Scientist: The target is toxin RelG from Flavisolibacter ginsenosidimutans: MYKVFVSEKVENEVKKIPIQYAKKIVEKINLLSENPRPYGNNKLSGFDNLYRIRVGIYRIIYTIEDEILTVEVVKVDHRNSAYK

The starting nanobody, numbered sequentially along its chain, is: EVQLAESGGGLVEPGGSLRLSCAASGRNFSSFTFGWGRQAPGKQRELVATIFPNGLTLYVDSVKGRFTISRDNAKNTVYLQMNSLKPEDTAVYYCNASRPTVSGDNYDSWGQGTQVTVSS

Here is the predicted structure of the unmutated complex.
Amino acid sequence: MYKVFVSEKVENEVKKIPIQYAKKIVEKINLLSENPRPYGNNKLSGFDNLYRIRVGIYRIIYTIEDEILTVEVVKVDHRNSAYK
Amino acid sequence: EVQLAESGGGLVEPGGSLRLSCAASGRNFSSFTFGWGRQAPGKQRELVATIFPNGLTLYVDSVKGRFTISRDNAKNTVYLQMNSLKPEDTAVYYCNASRPTVSGDNYDSWGQGTQVTVSS
């Protein structure tokens, strides 16, 4: 099983999200401990060990370190955040 | 499959308190995410509080600091402690259980609800 780390900063960002989406986001993050590369994941080119999955209009950006069985959630944001 | 039964609703004055209970039956209580939703007359049901298996909680802003969700895995029971109740909290309150599946489908179940009325 992978250890999944979520910083206080990321946790606080999730708490600002409407609860129906935040609930789904947290459930998806928790599943990363069982499978860090779930169906629909994307490895981000140009980065070592950086991955993305989507939950509705949100995306979860995270790293995978297989050698120490660790996932770190780096960011959760609106997938259209490129507009601003 | 999990079945949910709410209790503890009633009539209370503004500023008062109520504690709702949700008895969950079925296997694997400790693996479920639980929540409380509410539906006021003429409105859609909204989720107001969630508690995850690891104990993390989420709330909507309108109830933060006033409502507390908790779970007792030994009793297979979820609670919503509601303090400083306001007339706008009047609604039918529903218990929710959910668990994501590996295939991407979510199991999601709601109880039949318990009425909370806050009026002077």
């Amino acid at each position: 099983m992978y250890k999944v780390f979520v910083s206080e900063k990321v946790e606080n960002e999730v708490k600002k999200i409407p609860i129906q989406y935040a609930k789904k986001i947290v459930e998806k993050i928790n599943l990363l401990s069982e499978n860090p590369r779930p169906y629909g994941n994307n490895k981000l080119s140009g980065f070592d060990n950086l991955y993305r999955i989507r939950v509705g209009i949100y995306r979860i950006i995270y790293t995978i370190e297989d050698e120490i069985l660790t996932v770190e959630v780096v960011k959760v944001d609106h997938r259209n955040s490129a507009y601003k | 499959e999990v079945q949910l039964a709410e209790s503890g609703g009633g009539l209370v004055e503004p500023g008062g308190s109520l504690r709702l209970s949700c008895a969950a039956s079925g296997r694997n209580f400790s693996s479920f995410t639980f929540g409380w939703g509410r539906q006021a007359p003429g409105k859609q049901r909204e989720l107001v509080a969630t508690i995850f298996p690891n104990g993390l909680t989420l709330y909507v802003d309108s109830v933060k600091g006033r409502f507390t969700i908790s779970r007792d895995n030994a009793k297979n029971t979820v609670y919503l402690q509601m303090n400083s109740l306001k007339p706008e909290d009047t609604a039918v309150y529903y218990c929710n259980a959910s668990r994501p599946t590996v295939s991407g489908d979510n199991y999601d179940s709601w109880g039949q609800g318990t009425q909370v009325t806050v009026s002077s």

Colleague: Every structure and outcome here is a computed prediction, with no experiment to confirm it.

Scientist: With isoleucine in place of the binder's Thr50, in CDR2, would you predict a stronger or weaker binder?

Colleague: Neither; it is comparable. Threonine only grazes the target's Ile19 and Lys23, while isoleucine rests against both. Extra nonpolar contact alone seems to buy little here, so the starting design remains our template, the best design so far.

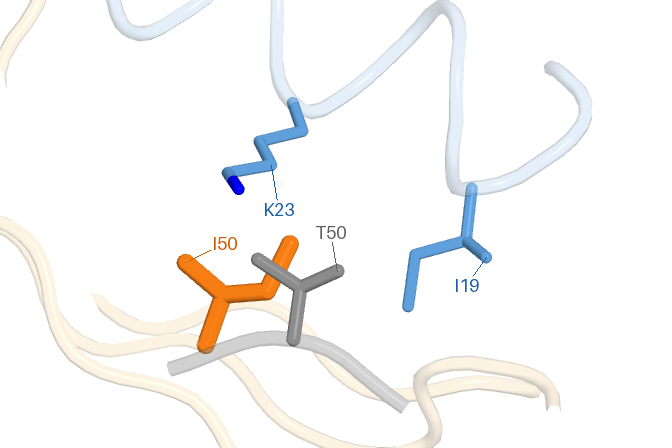
Isoleucine in place of Thr50 beside the target's Ile19 and Lys23, with the old side chain gray, the new one orange and target residues blue. In every panel, a dashed line is a polar contact in that particular model; the text follows the consensus of the predictions, so the two can differ.

Scientist: Does isoleucine in place of Leu58, also in CDR2, weaken predicted binding?

Colleague: Yes, it does. Leucine lies against Ile19 and Ala22 on a target helix, and with isoleucine the complex has no reliable placement. The two are equally large and greasy, but isoleucine branches closer to the backbone, so shape probably matters. Leucine stays.

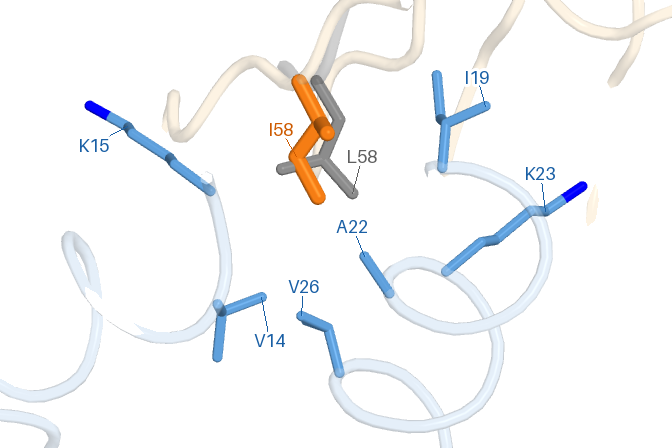
Isoleucine in place of Leu58, near the target's Lys15, Ile19 and Ala22.

Scientist: True or false: glutamate in place of Asp108, in CDR3, is predicted to outperform the template.

Colleague: True. Aspartate hardly reaches the target's Lys23, whereas glutamate forms a salt bridge with it. One more methylene apparently brings the same negative charge within range. Glu108 joins the template.

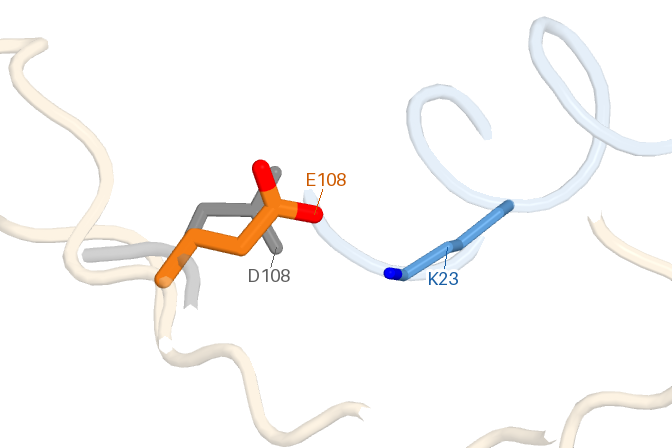
Glutamate in place of Asp108, with the target's Lys23.

Scientist: In what direction, if any, does aspartate in place of Leu58 move predicted binding?

Colleague: Sharply downward. In this template leucine touches the target's Lys15, Ile19 and Ala22; the variant has no dependable pose. Despite the nearby lysine, a short, charged side chain is probably a poor cover for this largely nonpolar patch. We keep leucine.

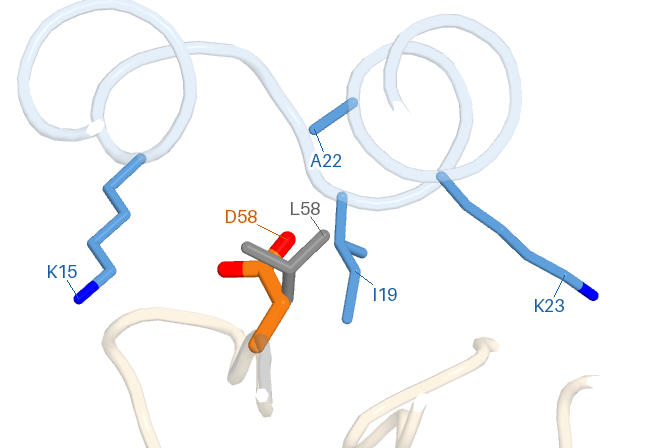
Aspartate in place of Leu58, overlaid on the earlier pose near the target's Lys15, Ile19 and Ala22.

Scientist: This round puts histidine in place of Phe52 in CDR2, with arginine for Ser98 and serine for Pro100 in CDR3. How does it compare with the template?

Colleague: It is predicted to bind far worse, and is dropped. In the template, Phe52 meets the target's Lys23 and Val26, Ser98 hydrogen-bonds to Lys23 and Glu27, and Pro100 sits against Glu27 and Leu31. The variant cannot be placed with confidence. Lost nonpolar contact or a positive charge beside Lys23 could be responsible, but no swap can be singled out.

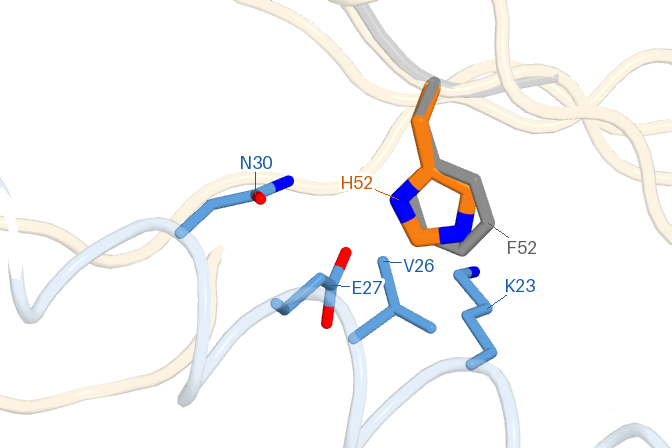
Histidine in place of Phe52, overlaid on the earlier pose near the target's Lys23, Val26 and Glu27.

Scientist: With aspartate in place of Asn54 in CDR2, plus arginine for Pro100 and leucine for Val102 in CDR3, would you expect stronger or weaker binding?

Colleague: Much weaker, so the template stands. Asn54 has no lasting target contact and Val102 just brushes the target's Glu34, while Pro100 leans on Glu27 and Leu31. No trustworthy pose emerges afterwards. Losing proline's contacts and rigidity is a plausible cause, though the swaps are not separated.

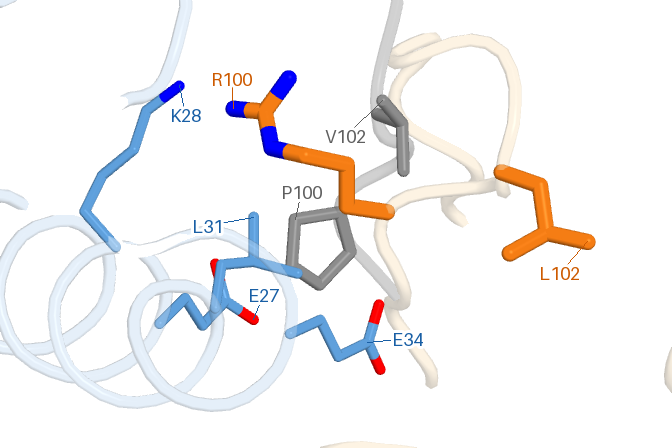
Arginine in place of Pro100 and leucine in place of Val102, overlaid on the earlier pose near the target's Glu27, Leu31 and Glu34.

Scientist: Does lysine in place of Thr50 make a weaker binder in the predictions?

Colleague: Yes, far weaker. Threonine now lies against the target's Lys23, and with lysine the binder finds no convincing position. Two positive charges that close would likely repel. Threonine stays.

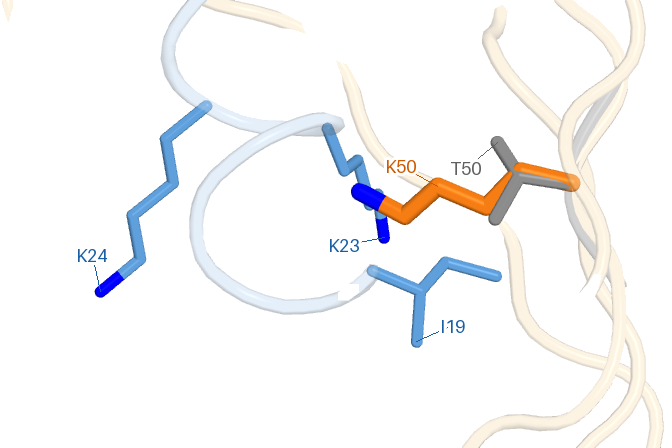
Lysine in place of Thr50, overlaid on the earlier pose near the target's Ile19, Lys23 and Lys24.

Scientist: True or false: serine in place of Thr101, in CDR3, is predicted to beat the template.

Colleague: True. Both residues only skim the target's Leu31, so their own contacts don't explain it. The binder's neighbouring Val102, however, now settles against Leu31, suggesting that losing a methyl group lets the loop adjust. Ser101 is carried forward.

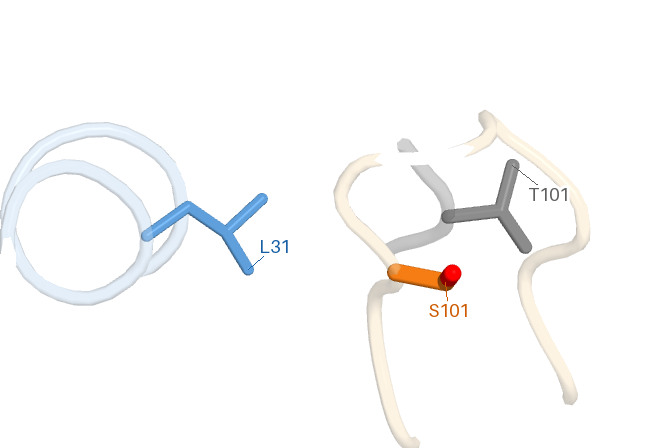
Serine in place of Thr101, with the target's Leu31.

Scientist: Which way, if any, does methionine in place of Val102 move predicted binding?

Colleague: It stays about level. Valine contacts the target's Leu31 and Glu34. The longer methionine keeps Leu31 and trades Glu34 for Asn35 and Pro38, in the loop beyond the helix. That looks like an even exchange, and valine remains.

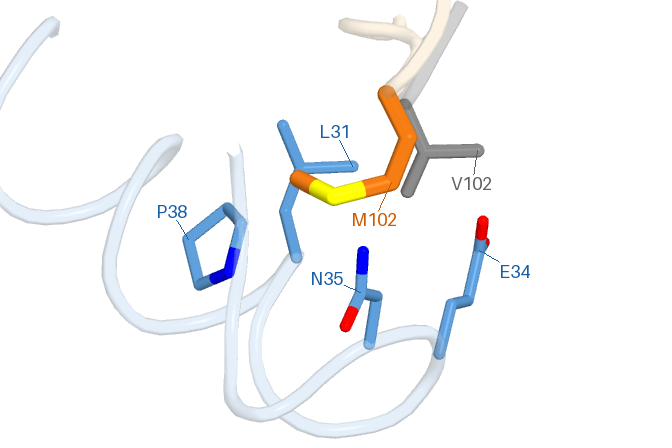
Methionine in place of Val102, with the target's Leu31, Glu34, Asn35 and Pro38.

Scientist: With methionine in place of Phe52, how does the binder compare with the template?

Colleague: It is predicted to bind worse. The phenyl ring spans the target's Lys23 and Val26, while methionine keeps only Val26. A broad, flat ring probably covers this stretch of helix better than a slender, flexible chain. Phe52 stays.

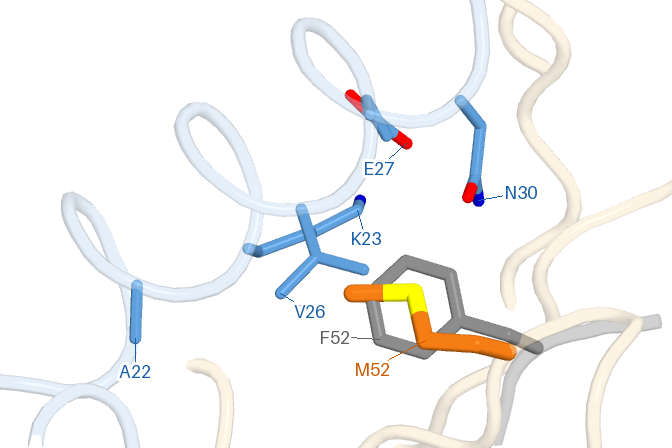
Methionine in place of Phe52, near the target's Lys23 and Val26.

Scientist: Would you predict a stronger or weaker binder with proline in place of Tyr59, in CDR2?

Colleague: Far weaker. Tyrosine only grazes the target's Ile19, and proline makes no consistent contact. The larger losses lie elsewhere: the binder's Leu58 leaves the target's Lys15 and Ile19, and its framework Lys64 loses a hydrogen bond to the Lys15 backbone. Proline may distort the segment that positions both, and it is not kept.

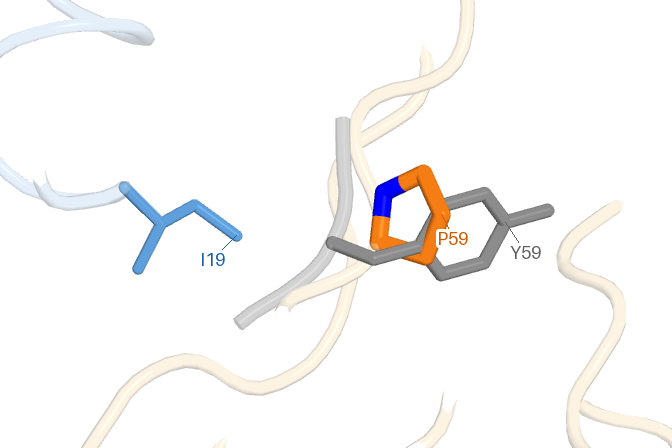
Proline in place of Tyr59, with the target's Ile19.

Scientist: Do asparagine in place of Phe52, arginine for Tyr59 and tyrosine for Val102 together weaken predicted binding?

Colleague: Yes, greatly, and the template is unchanged. With no credible pose, we cannot tell what becomes of Phe52's contacts with the target's Lys23 and Val26, Tyr59's light touch on Ile19, or Val102's contacts with Leu31 and Glu34. Losing the ring at 52 is a suspect, given the methionine result, but the other swaps may contribute.

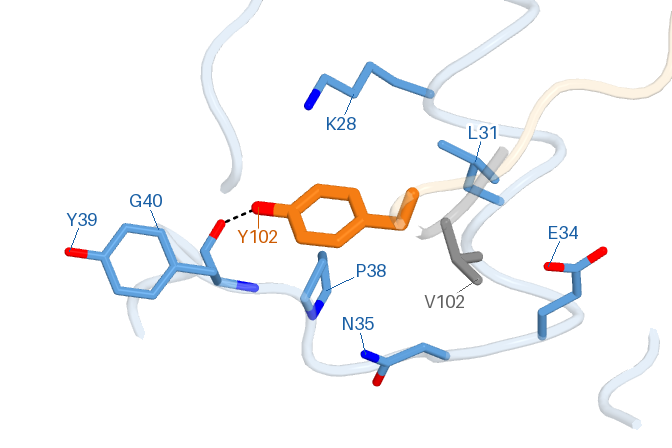
Tyrosine in place of Val102, overlaid on the earlier pose near the target's Leu31, Glu34 and Asn35.

Scientist: True or false: glutamate in place of Thr50, with lysine for Asn54 and leucine for Val102, is predicted to outperform the template.

Colleague: True, and all three are carried forward. Threonine simply touched the target's Lys23; glutamate salt-bridges to it and also lies along Ile19. Lys54 brushes the target's Val4, where asparagine had no steady partner, and Leu102 adds Asn35 to valine's Leu31 and Glu34. Elsewhere, the binder's framework Leu47 gains the target's Gln20, while its Ser98 loses the hydrogen bond to Glu27. The salt bridge is an attractive explanation, but this round cannot divide the credit.

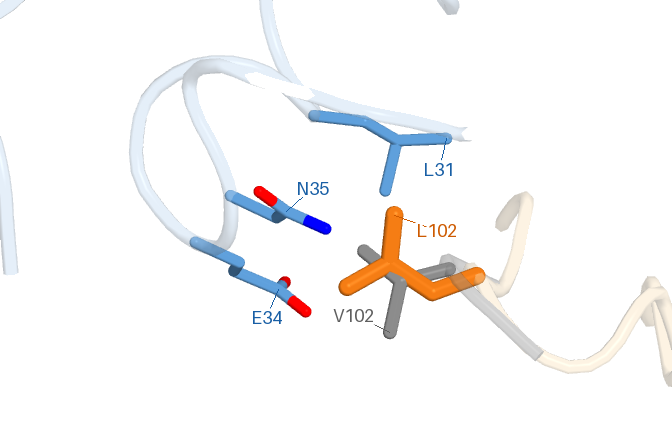
Leucine in place of Val102, with the target's Leu31, Glu34 and Asn35.

Scientist: In what direction, if any, does valine in place of Glu50 move predicted binding?

Colleague: Downward. Valine still contacts the target's Ile19 and Lys23 but cannot form the salt bridge. The interface also shifts: the binder's Thr33 gains Lys23 and a hydrogen bond to Glu27, and its Phe52 gains Glu27, while its Leu47 loses Gln20 and its Leu58 and Lys64 let go of Lys15. With isoleucine neutral and lysine harmful earlier, negative charge appears to be what position 50 rewards. Glu50 stays.

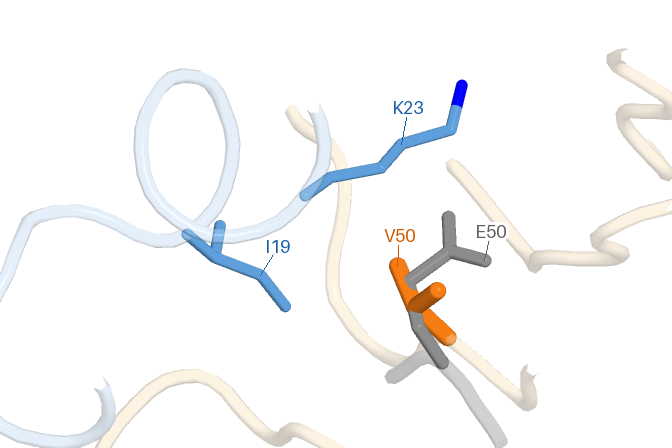
Valine in place of Glu50, with the target's Ile19 and Lys23.

Scientist: With threonine in place of Leu58, how does the binder compare with the template?

Colleague: It is predicted to bind far worse. Leucine covers the target's Lys15, Ile19 and Ala22, and threonine leaves the pose unresolved. It is smaller, more polar and branched like isoleucine. Together with the isoleucine and aspartate results, this suggests the site needs both leucine's shape and its nonpolar surface, so leucine remains.

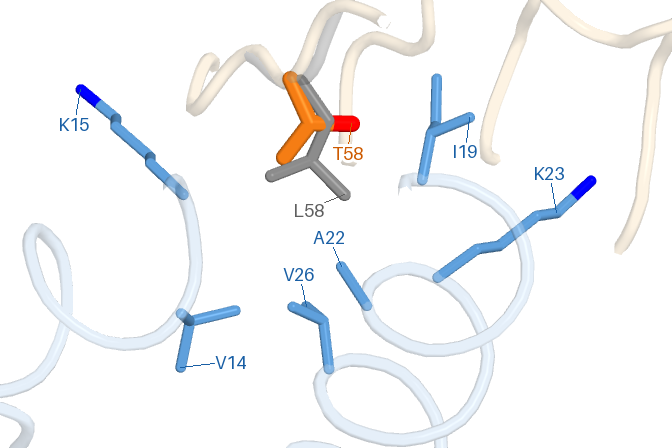
Threonine in place of Leu58, overlaid on the earlier pose near the target's Lys15, Ile19 and Ala22.

Scientist: With alanine in place of Leu102, would you predict a stronger or weaker binder?

Colleague: Neither; it is about the same. Leucine rests on the target's Leu31, Glu34 and Asn35, while alanine only skims the first two. Those contacts seem to add little, which fits the methionine result and suggests Leu102 was not the main source of the three-swap gain. The template keeps leucine.

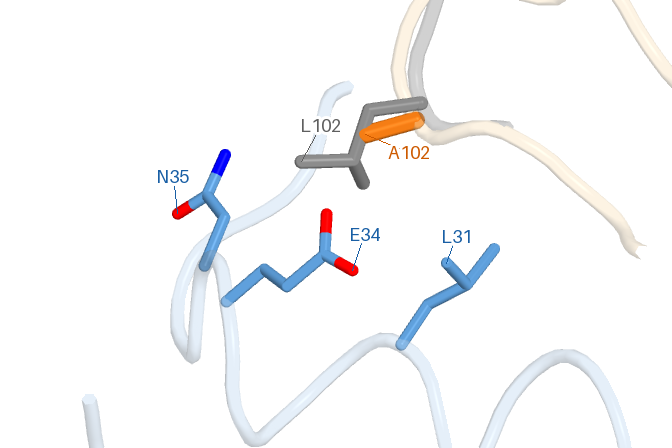
Alanine in place of Leu102, with the target's Leu31, Glu34 and Asn35.

Scientist: Which design is best overall?

Colleague: The one carrying Glu50, Lys54, Ser101, Leu102 and Glu108. It is predicted to bind far better than the start, with moderate confidence in its interface: EVQLAESGGGLVEPGGSLRLSCAASGRNFSSFTFGWGRQAPGKQRELVAEIFPKGLTLYVDSVKGRFTISRDNAKNTVYLQMNSLKPEDTAVYYCNASRPSLSGDNYESWGQGTQVTVSS

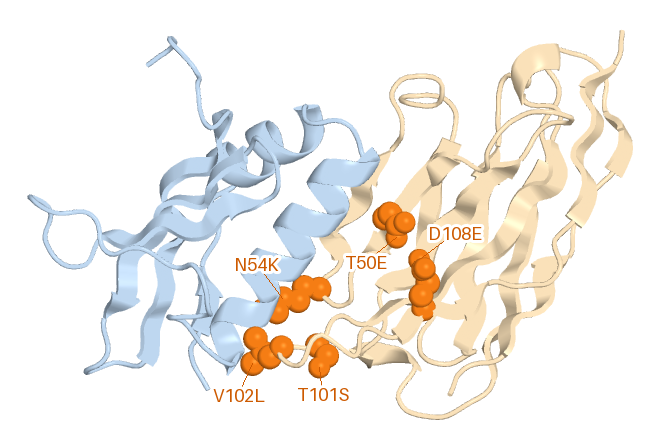
The whole final complex, with the target pale blue, the binder pale orange and side chains that differ from the start as orange spheres.

Scientist: So what does this target want from a binder?

Colleague: The predictions favor negative charge and hydrogen bonds around the target's Lys23, flanked by well-fitted nonpolar side chains. The binder's Glu50 salt-bridges to that lysine, and its Asn96 and Ser98 hydrogen-bond to it. Glutamate is also favored over aspartate at 108, although its salt bridge is not a clear feature of the final model.

For the nonpolar contacts, they favor leucine at 58 over the target's Lys15, Ile19 and Ala22, and phenylalanine at 52 over Lys23 and Val26. The binder's Leu47 and Val60 also cover Ile19, its Leu56 meets Glu11 and Val26, and its Lys64 holds the Lys15 backbone, though none of these was varied. Pro100, against the target's Glu27 and Leu31, is prudent to keep but was changed only in combinations. Serine is preferred to threonine at 101, while 102 tolerates nonpolar side chains of different sizes.

The predictions disfavor lysine at 50 or losing the acid there, isoleucine or small polar residues at 58, giving up the phenyl ring at 52, and proline at 59.